# Side-chain swaps in a nanobody against a DUF5680 protein

Target, a DUF5680 domain-containing protein from the Patescibacteria group: MSINNLKETQGFFFEMMLAGYTSKEEPEKFFQFDGHKGTKRFSYQKAGGWHGIDEWEHTSGEWSKGTTLIYKDGRPVWQMDYWGYYPKECIPFLKKALAKNYRERLWLGGRGPNIFELPNESWFYSNSTFVEHDFHEFLGRDFIVDKVTRKEVGWHRYTGSSFLKT

Starting nanobody: QVQLVESGGGLVQPGGSLRLSCAASGFTLSRYPNSWVRQAPGEGFEWVSSINRSGQIYDGDSAKGRFTTSRDDAKNTLYLQMSNLQPEDTGVYYCATLLSGLFKPASLSWGQGTQVTVSS

Here is the predicted structure of the unmutated complex.
């Protein structure tokens, strides 16, 4: 996989995430059983053999986990796993924060902006990274902090890599 | 004890310059992301710029082309060099550090702020 494929993979990542955020369709649900509410899946494809999947689920306690996978010509080329705890009331704000970087096509060592806030919102979003790599290999933690209490109200850890030899 | 102390604010005329400083104690500033944040009277907080652990700088729209963020690791101090200041830059400027670890809850540490007033 060439360096050009890494740039293309990154571009595809932003396209698929925005498509998921702007989709009017309910995500596919699968793997439902006794008490389990099901795993949600968003699928996205583009000409040239590009396919992407984002799968996630929530627990009853606002814990969540998910996986983003990207394929080129049927082969996995990139992955990210994420997990953590975000209260339900934080999710719309979290989506706005992440969407900012997806629209701007910015990977700042991780999946979100350094700091994001809106006027008259009580929260900051931020994204911390813990390795010196960027889209090829990463380990990060994003979170929302209340401006007044200065305490964290929610967070996700995430990690992943491309499958390039670099 | 974690502490951030901003200084260097003041009254300037439009077009003027100021250099803000933020001295940190009780922790190593370069181990965490650091930001300049400002608040105009009666407004919400606005992100001005950030610097990550590796020294990469990320500017908000208000900072691009006019403000320069830097960090002196030996002095454990964050700086904001502001130029071509305009009345809309008036506000209290805070140095903020998001103290976090991979397995620790984040917390936001701010100083008391330093006032910047731009008027003729």
């Amino acid at each position: 996989m060439s360096i050009n494929n890494l740039k293309e993979t990154q571009g595809f990542f932003f396209e698929m995430m925005l498509a998921g955020y702007t989709s009017k369709e309910e995500p596919e649900k699968f793997f439902q059983f006794d008490g389990h509410k099901g795993t949600k899946r968003f699928s996205y494809q583009k000409a040239g053999g590009w396919h992407g999947i984002d799968e996630w689920e929530h627990t009853s306690g606002e814990w969540s986990k998910g996986t983003t996978l990207i394929y080129k010509d049927g082969r996995p080329v990139w992955q990210m796993d994420y997990w953590g705890y975000y209260p339900k009331e934080c999710i719309p704000f979290l989506k706005k924060a992440l969407a900012k970087n997806y629209r701007e096509r910015l990977w700042l060592g991780g999946r979100g902006p350094n700091i994001f806030e809106l006027p008259n919102e009580s929260w900051f979003y931020s994204n911390s990274t813990f390795v010196e790599h960027d889209f090829h290999e990463f380990l990060g933690r994003d979170f929302i902090v209340d401006k007044v209490t200065r305490k964290e109200v929610g967070w996700h850890r995430y990690t992943g890599s491309s499958f390039l030899k670099t | 004890q974690v502490q951030l102390v901003e200084s260097g604010g003041g009254l300037v005329q439009p077009g003027g310059s100021l250099r803000l400083s933020c001295a940190a104690s009780g922790f190593t500033l370069s181990r965490y992301p650091n930001s300049w944040v400002r608040q105009a009277p009666g407004e919400g907080f606005e992100w001005v710029s950030s610097i990550n652990r590796s020294g990469q700088i990320y500017d908000g729209d208000s900072a691009k082309g006019r403000f320069t963020t830097s960090r002196d690791d030996a002095k454990n101090t964050l700086y904001l060099q502001m130029s071509n200041l305009q009345p809309e830059d008036t506000g209290v400027y805070y140095c903020a550090t998001l103290l976090s670890g991979l397995f620790k809850p984040a917390s936001l540490s701010w100083g008391q702020g330093t006032q910047v007033t731009v008027s003729s």

Numbering is sequential along each chain. Target residues are always labelled as such; all others belong to the nanobody.

The site is a set of strands and their neighbouring loops, with hydrophobic target residues I115, F124, F130 and F143 alongside charged target residues R141, R150, E152 and R157. CDR3 supplies most of the starting contacts, helped by CDR2 and framework residues V37, F45, W47 and W110. Every structure is a prediction, and every outcome comes from comparing modelled interfaces, not from measurement.

## Trial 1

The swaps are L98->Y, G101->L, L102->F and A106->V. Predicted engagement of the target wanes sharply relative to the start.

Originally, L98 and A106 rest on target F143, and L102 on target F130, L139 and R157. All four swaps add bulk, so crowding is plausible, but the variant cannot be placed reliably.

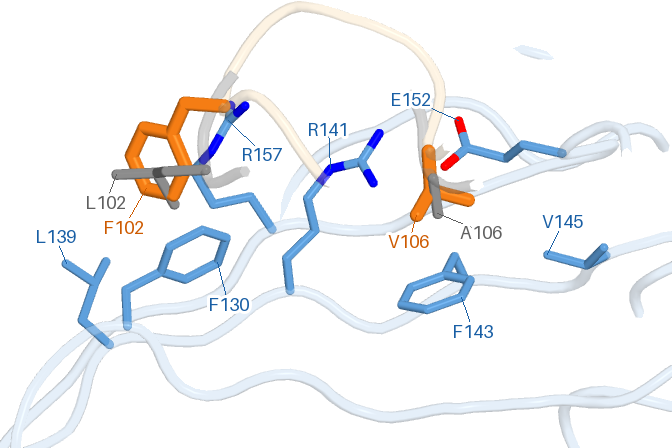
L102->F and A106->V near target F130, F143 and E152, with old side chains gray, new ones orange and target residues blue. In every panel, a dashed line is a polar contact in that particular model; only those that persist from model to model count as bonds in the text.

## Trial 2

Together, R53->M, Y58->D, L102->P and L108->F are predicted to harm binding, so the start remains the current lead.

Methionine cannot replace the hydrogen bond from R53 to the backbone of target T129, and phenylalanine may fit poorly where L108 meets target F124 and R150. Without a dependable pose, the cause stays open.

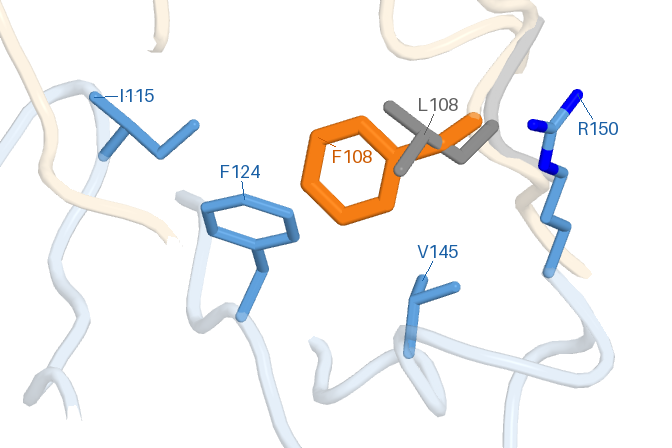
L108->F near target F124, V145 and R150.

## Trial 3

With Q56->R, L98->I, K104->E and S107->Y, modelled engagement likely intensifies. This variant becomes the current lead.

Y107 lies against target R150, which serine only grazed; aromatic rings suit arginine's flat charged group. I98 keeps target F143 and trades target I115 and S126 for V145. Position 104 bonds to target R141 through its backbone despite the charge reversal, while 56 makes no lasting contact.

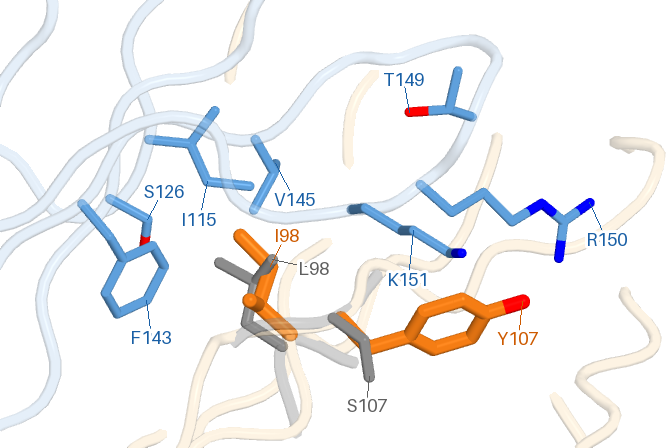
L98->I and S107->Y near target F143, V145 and R150.

## Trial 4

For Y58->N, L99->V, Y107->G and L108->I, affinity is estimated to be lower than the current lead's.

G107 loses target R150, and position 108 gives up target F124 and R150 for V145. A106 also loses its bond to the backbone of target E152. Flexible glycine may loosen this end of CDR3.

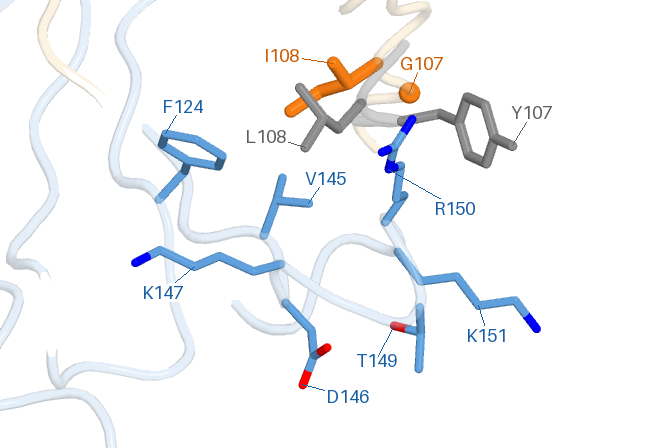
L108->I and Y107->G near target F124, V145 and R150.

## Trial 5

With P33->L and L108->I, computed engagement intensifies greatly, and both swaps enter the current lead.

In CDR1, L33 reaches target N114, where proline had no stable contact. I108 retains packing against target F124 and R150 and adds target V145, while S50 and N52 gain hydrogen bonds. The contrast with trial 4 suggests that isoleucine depends on its neighbours, or that L33 supplies much of the gain.

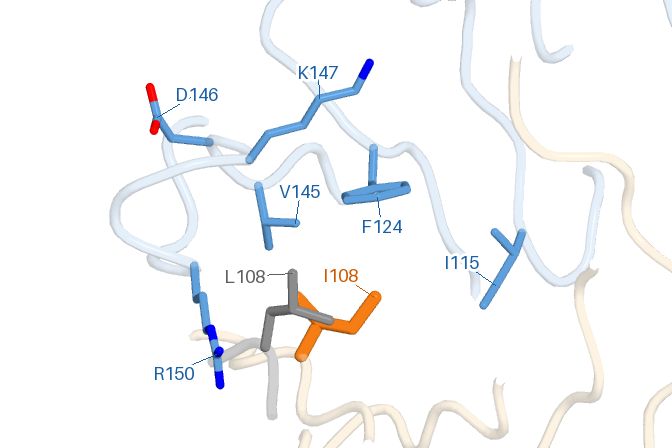
L108->I near target F124, V145 and R150.

## Trial 6

The combination I98->R, A106->I and I108->R is predicted to be very harmful to binding.

No trustworthy pose emerges. The replaced isoleucines cover target I115, F124, F143 and V145, so arginines would probably bury charge on a greasy surface. I106 may also crowd target F143.

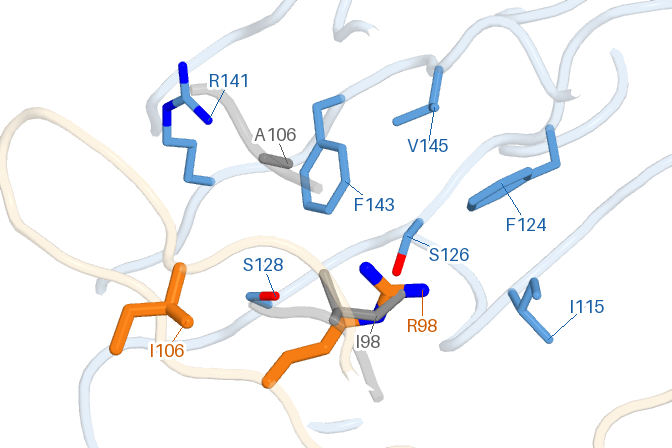
I98->R and A106->I near target I115, F143 and V145.

## Trial 7

With the reversions L33->P and I98->L, modelled engagement likely fades steeply.

P33 loses target N114 and only brushes target S128. L98 keeps target S126 and F143 but loses target I115. I108 is still present, so at least one of the two replaced side chains appears important alongside it.

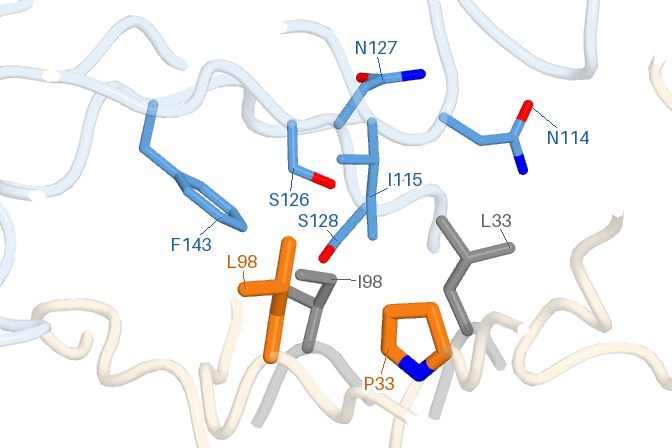
I98->L and L33->P near target N114, I115 and F143.

## Trial 8

With I98->D, Y107->Q and I108->Q, estimated affinity falls far below the current lead's.

D98 and Q108 hydrogen-bond to target S128 and S126, respectively, but abandon the isoleucines' hydrophobic contacts. Q107 leaves target R150. The new polar bonds apparently cannot repay the lost packing.

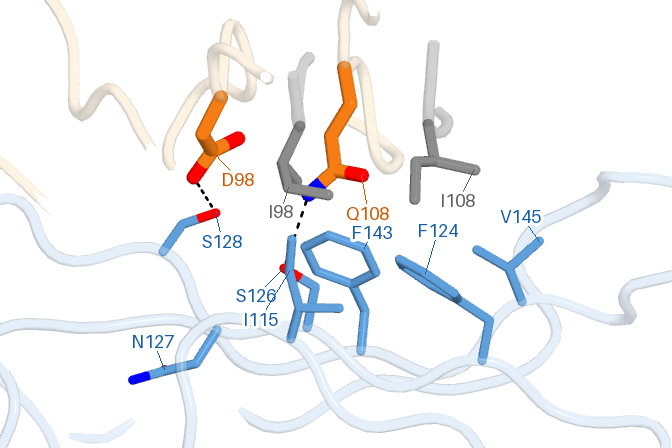
I108->Q and I98->D near target F124, S126, S128 and F143.

## Trial 9

After L33->F, Y58->A and L102->P, predicted engagement wanes markedly.

F33 moves from target N114 to N127 and S128. A58 loses tyrosine's hydrogen bonds to target G109 and E132. P102 still meets target F130 but no longer packs against target L139 or R157, suggesting that proline lacks the reach.

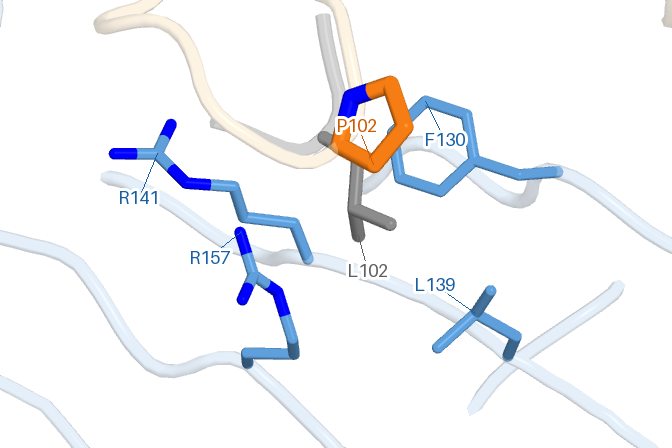
L102->P near target F130, L139 and R157.

## Trial 10

For binding, S100->T, E104->D and Y107->K are computed to be harmful.

T100 only skims target F143, where serine sat closely. D104 preserves the backbone bond to target R141. K107 loses target R150, perhaps because a like charge replaces the ring.

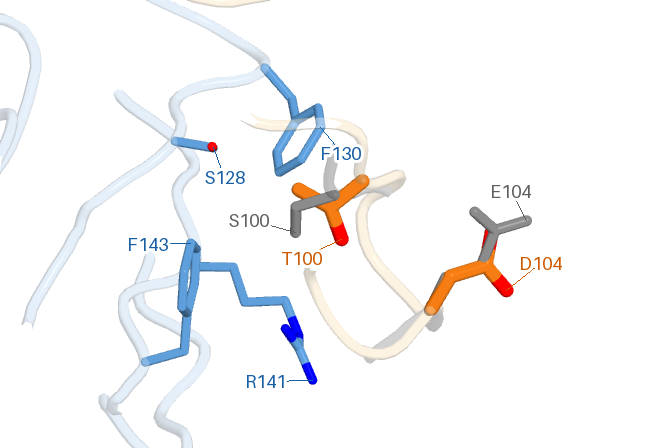
S100->T and E104->D near target S128, R141 and F143.

## Trial 11

With G101->S and Y107->F, predicted engagement likely fades.

Position 101 still grazes target F130 and R141, and F107 still lies against target R150 without tyrosine's hydroxyl. The contacts do not explain the decline.

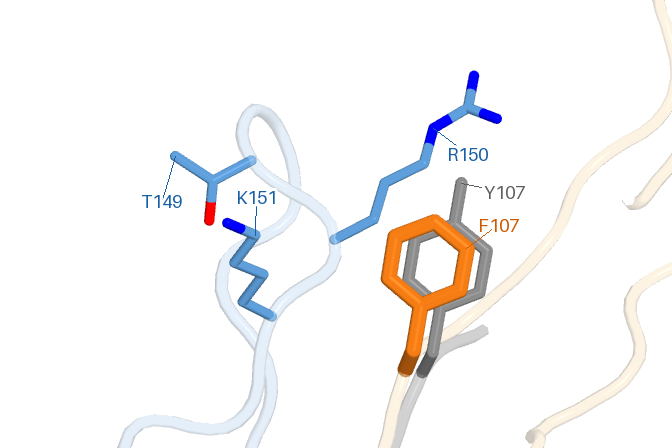
Y107->F near target T149, R150 and K151.

## Trial 12

For S50->N, E104->T, P105->K and Y107->R, affinity is estimated to be below the current lead's.

N50 adds target I115, and positions 104 and 105 keep their partners, but R107 loses target R150. The pose shifts, with W47 taking over target E117 and F124 from F45. A more positive CDR3 may suit the target's arginines poorly.

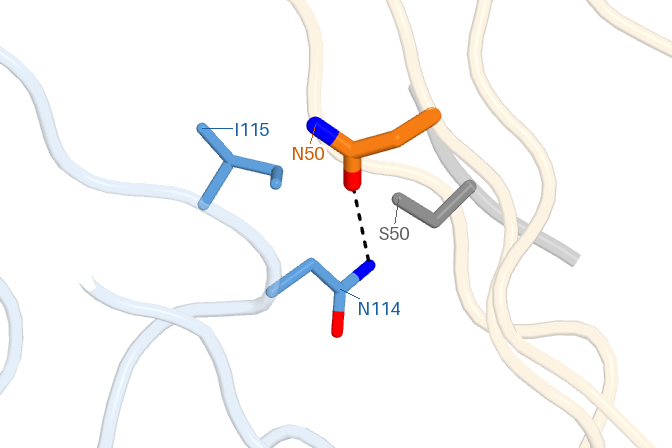
S50->N near target N114 and I115.

## Trial 13

With I98->Y, S100->L and P105->R, computed engagement drops sharply.

In the current lead, I98 and S100 share target F143, and P105 rests on target E152. Larger side chains may not fit, though the variant's placement is too uncertain to tell.

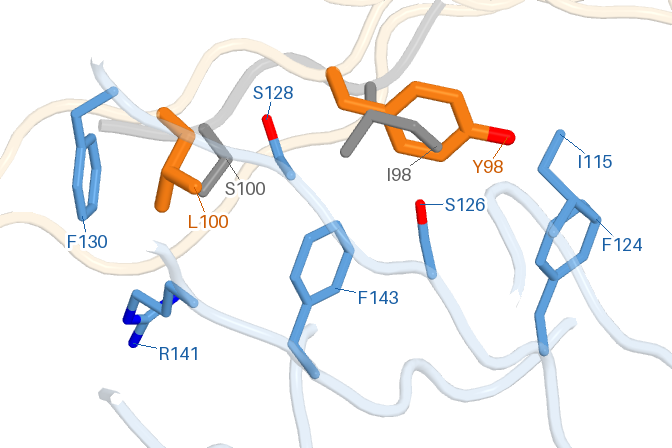
I98->Y and S100->L near target I115, S128 and F143.

## Trial 14

Together, Y58->D, L99->F and G101->S are predicted to benefit binding. All three join the current lead.

D58 exchanges tyrosine's contacts with target L108, G109 and E132 for a hydrogen bond to target N114, whose amide suits a carboxylate. The framework resettles, V37 onto target F124 and F45 onto target K147. F99 makes no sustained contact and S101 stays marginal. D58 is a plausible contributor, but no swap is isolated.

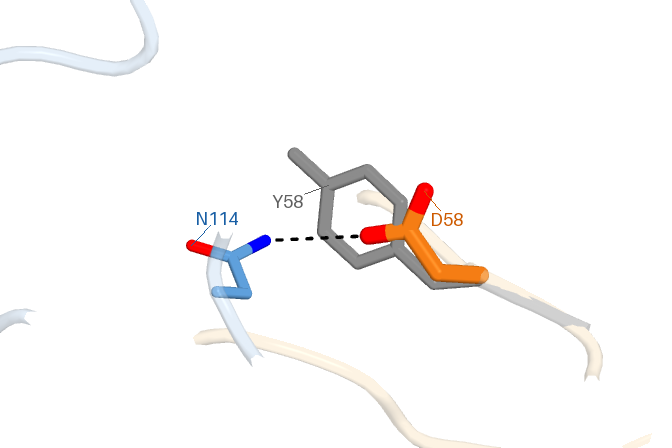
Y58->D near target N114, with the old binder laid onto the new pose.

## Trial 15

With R56->Q, D58->Y and I108->L, modelled engagement likely weakens greatly.

Q56 loses arginine's contact with target L108. Y58 touches target L108 and N114 but lacks aspartate's hydrogen bond. Binder position 108 keeps all its partners, so the loss may reflect CDR2 or subtler differences in shape.

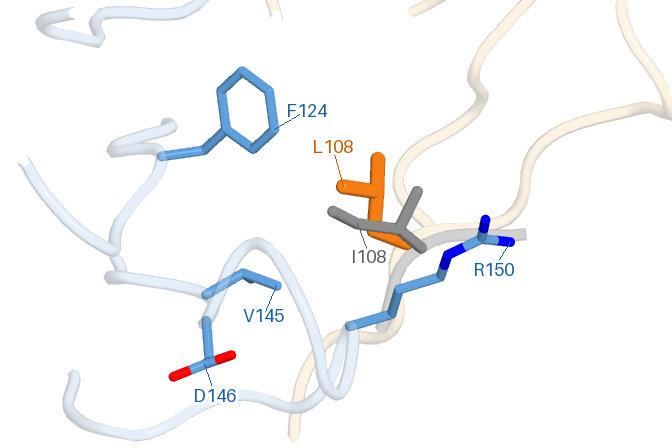
I108->L near target F124, V145 and R150.

## Trial 16

For I98->V, S101->D and I108->L, estimated affinity is far lower than the current lead's.

V98 adds target F124 and D101 stays peripheral, but L108 stops packing against target V145 and R150. D58 loses its bond to target N114, and V37 and F45 lose packing. Small changes in hydrophobic shape may unsettle the wider interface.

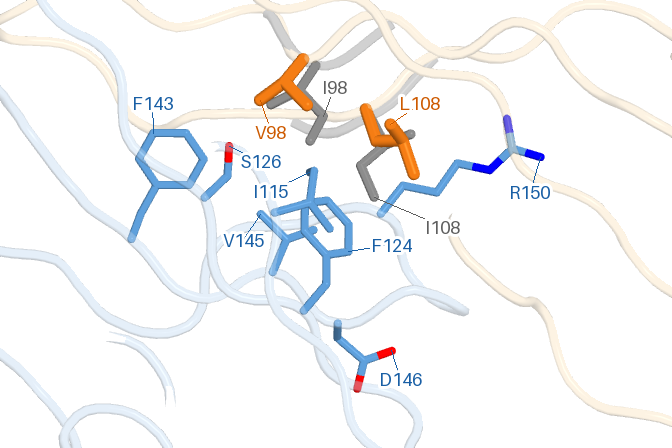
I108->L and I98->V near target F124, F143 and V145.

## Trial 17

With L33->F, S101->Y, L102->I and A106->L, predicted engagement wanes severely.

F33 adds target I115 and Y101 remains marginal, but I102 loses packing against target R157. L106 touches target F143 and E152 yet forfeits alanine's backbone bonds to the latter, possibly because its bulk pushes the loop away.

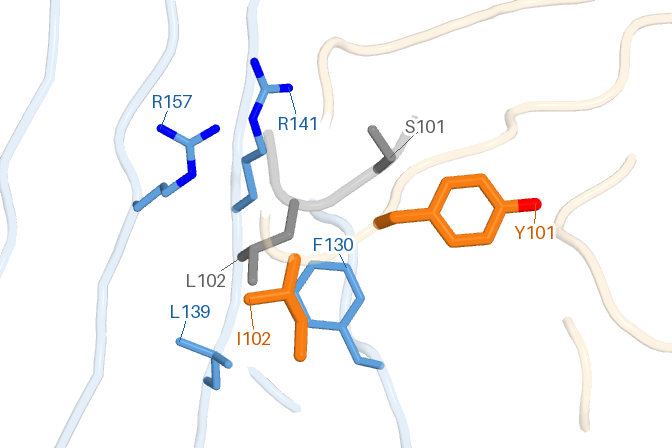
L102->I and S101->Y near target F130, L139 and R157.

## What the target wants

The best design comes from trial 14 and is predicted to bind far better than the start: QVQLVESGGGLVQPGGSLRLSCAASGFTLSRYLNSWVRQAPGEGFEWVSSINRSGRIDDGDSAKGRFTTSRDDAKNTLYLQMSNLQPEDTGVYYCATIFSSLFEPAYISWGQGTQVTVSS

It carries P33->L, Q56->R, Y58->D, L98->I, L99->F, G101->S, K104->E, S107->Y and L108->I.

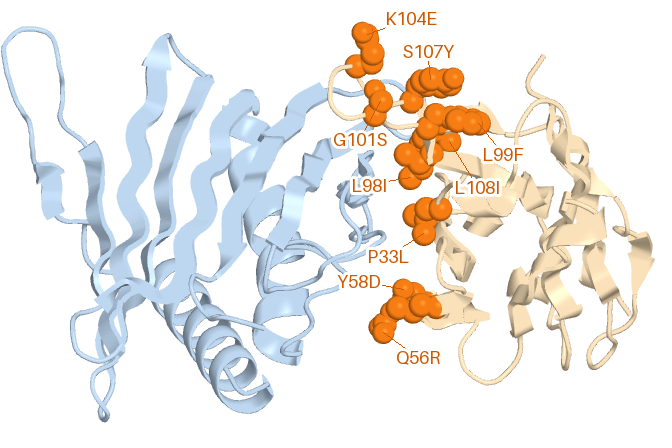
The final complex, target pale blue and binder pale orange, with side chains that differ from the start as orange spheres.

Because swaps always come in groups, individual preferences are inferred. The predictions favor isoleucine at 98 and 108 over target F124, F143 and V145, and leucine at 102 against target F130, L139 and R157. They favor small residues at 100 and 106, with the CDR3 backbone bonding to target R141, R150, E152 and R157. Tyrosine is preferred at 107, although its contact with target R150 is not evident in the final model.

Outside CDR3, the predictions favor L33 and D58 at target N114, R56 at target L108, and hydrophobic framework support from V37, F45, W47 and W110. They disfavor charged or polar side chains at 98 and 108, added bulk around target F143, positive charge at 107, and replacement of L102.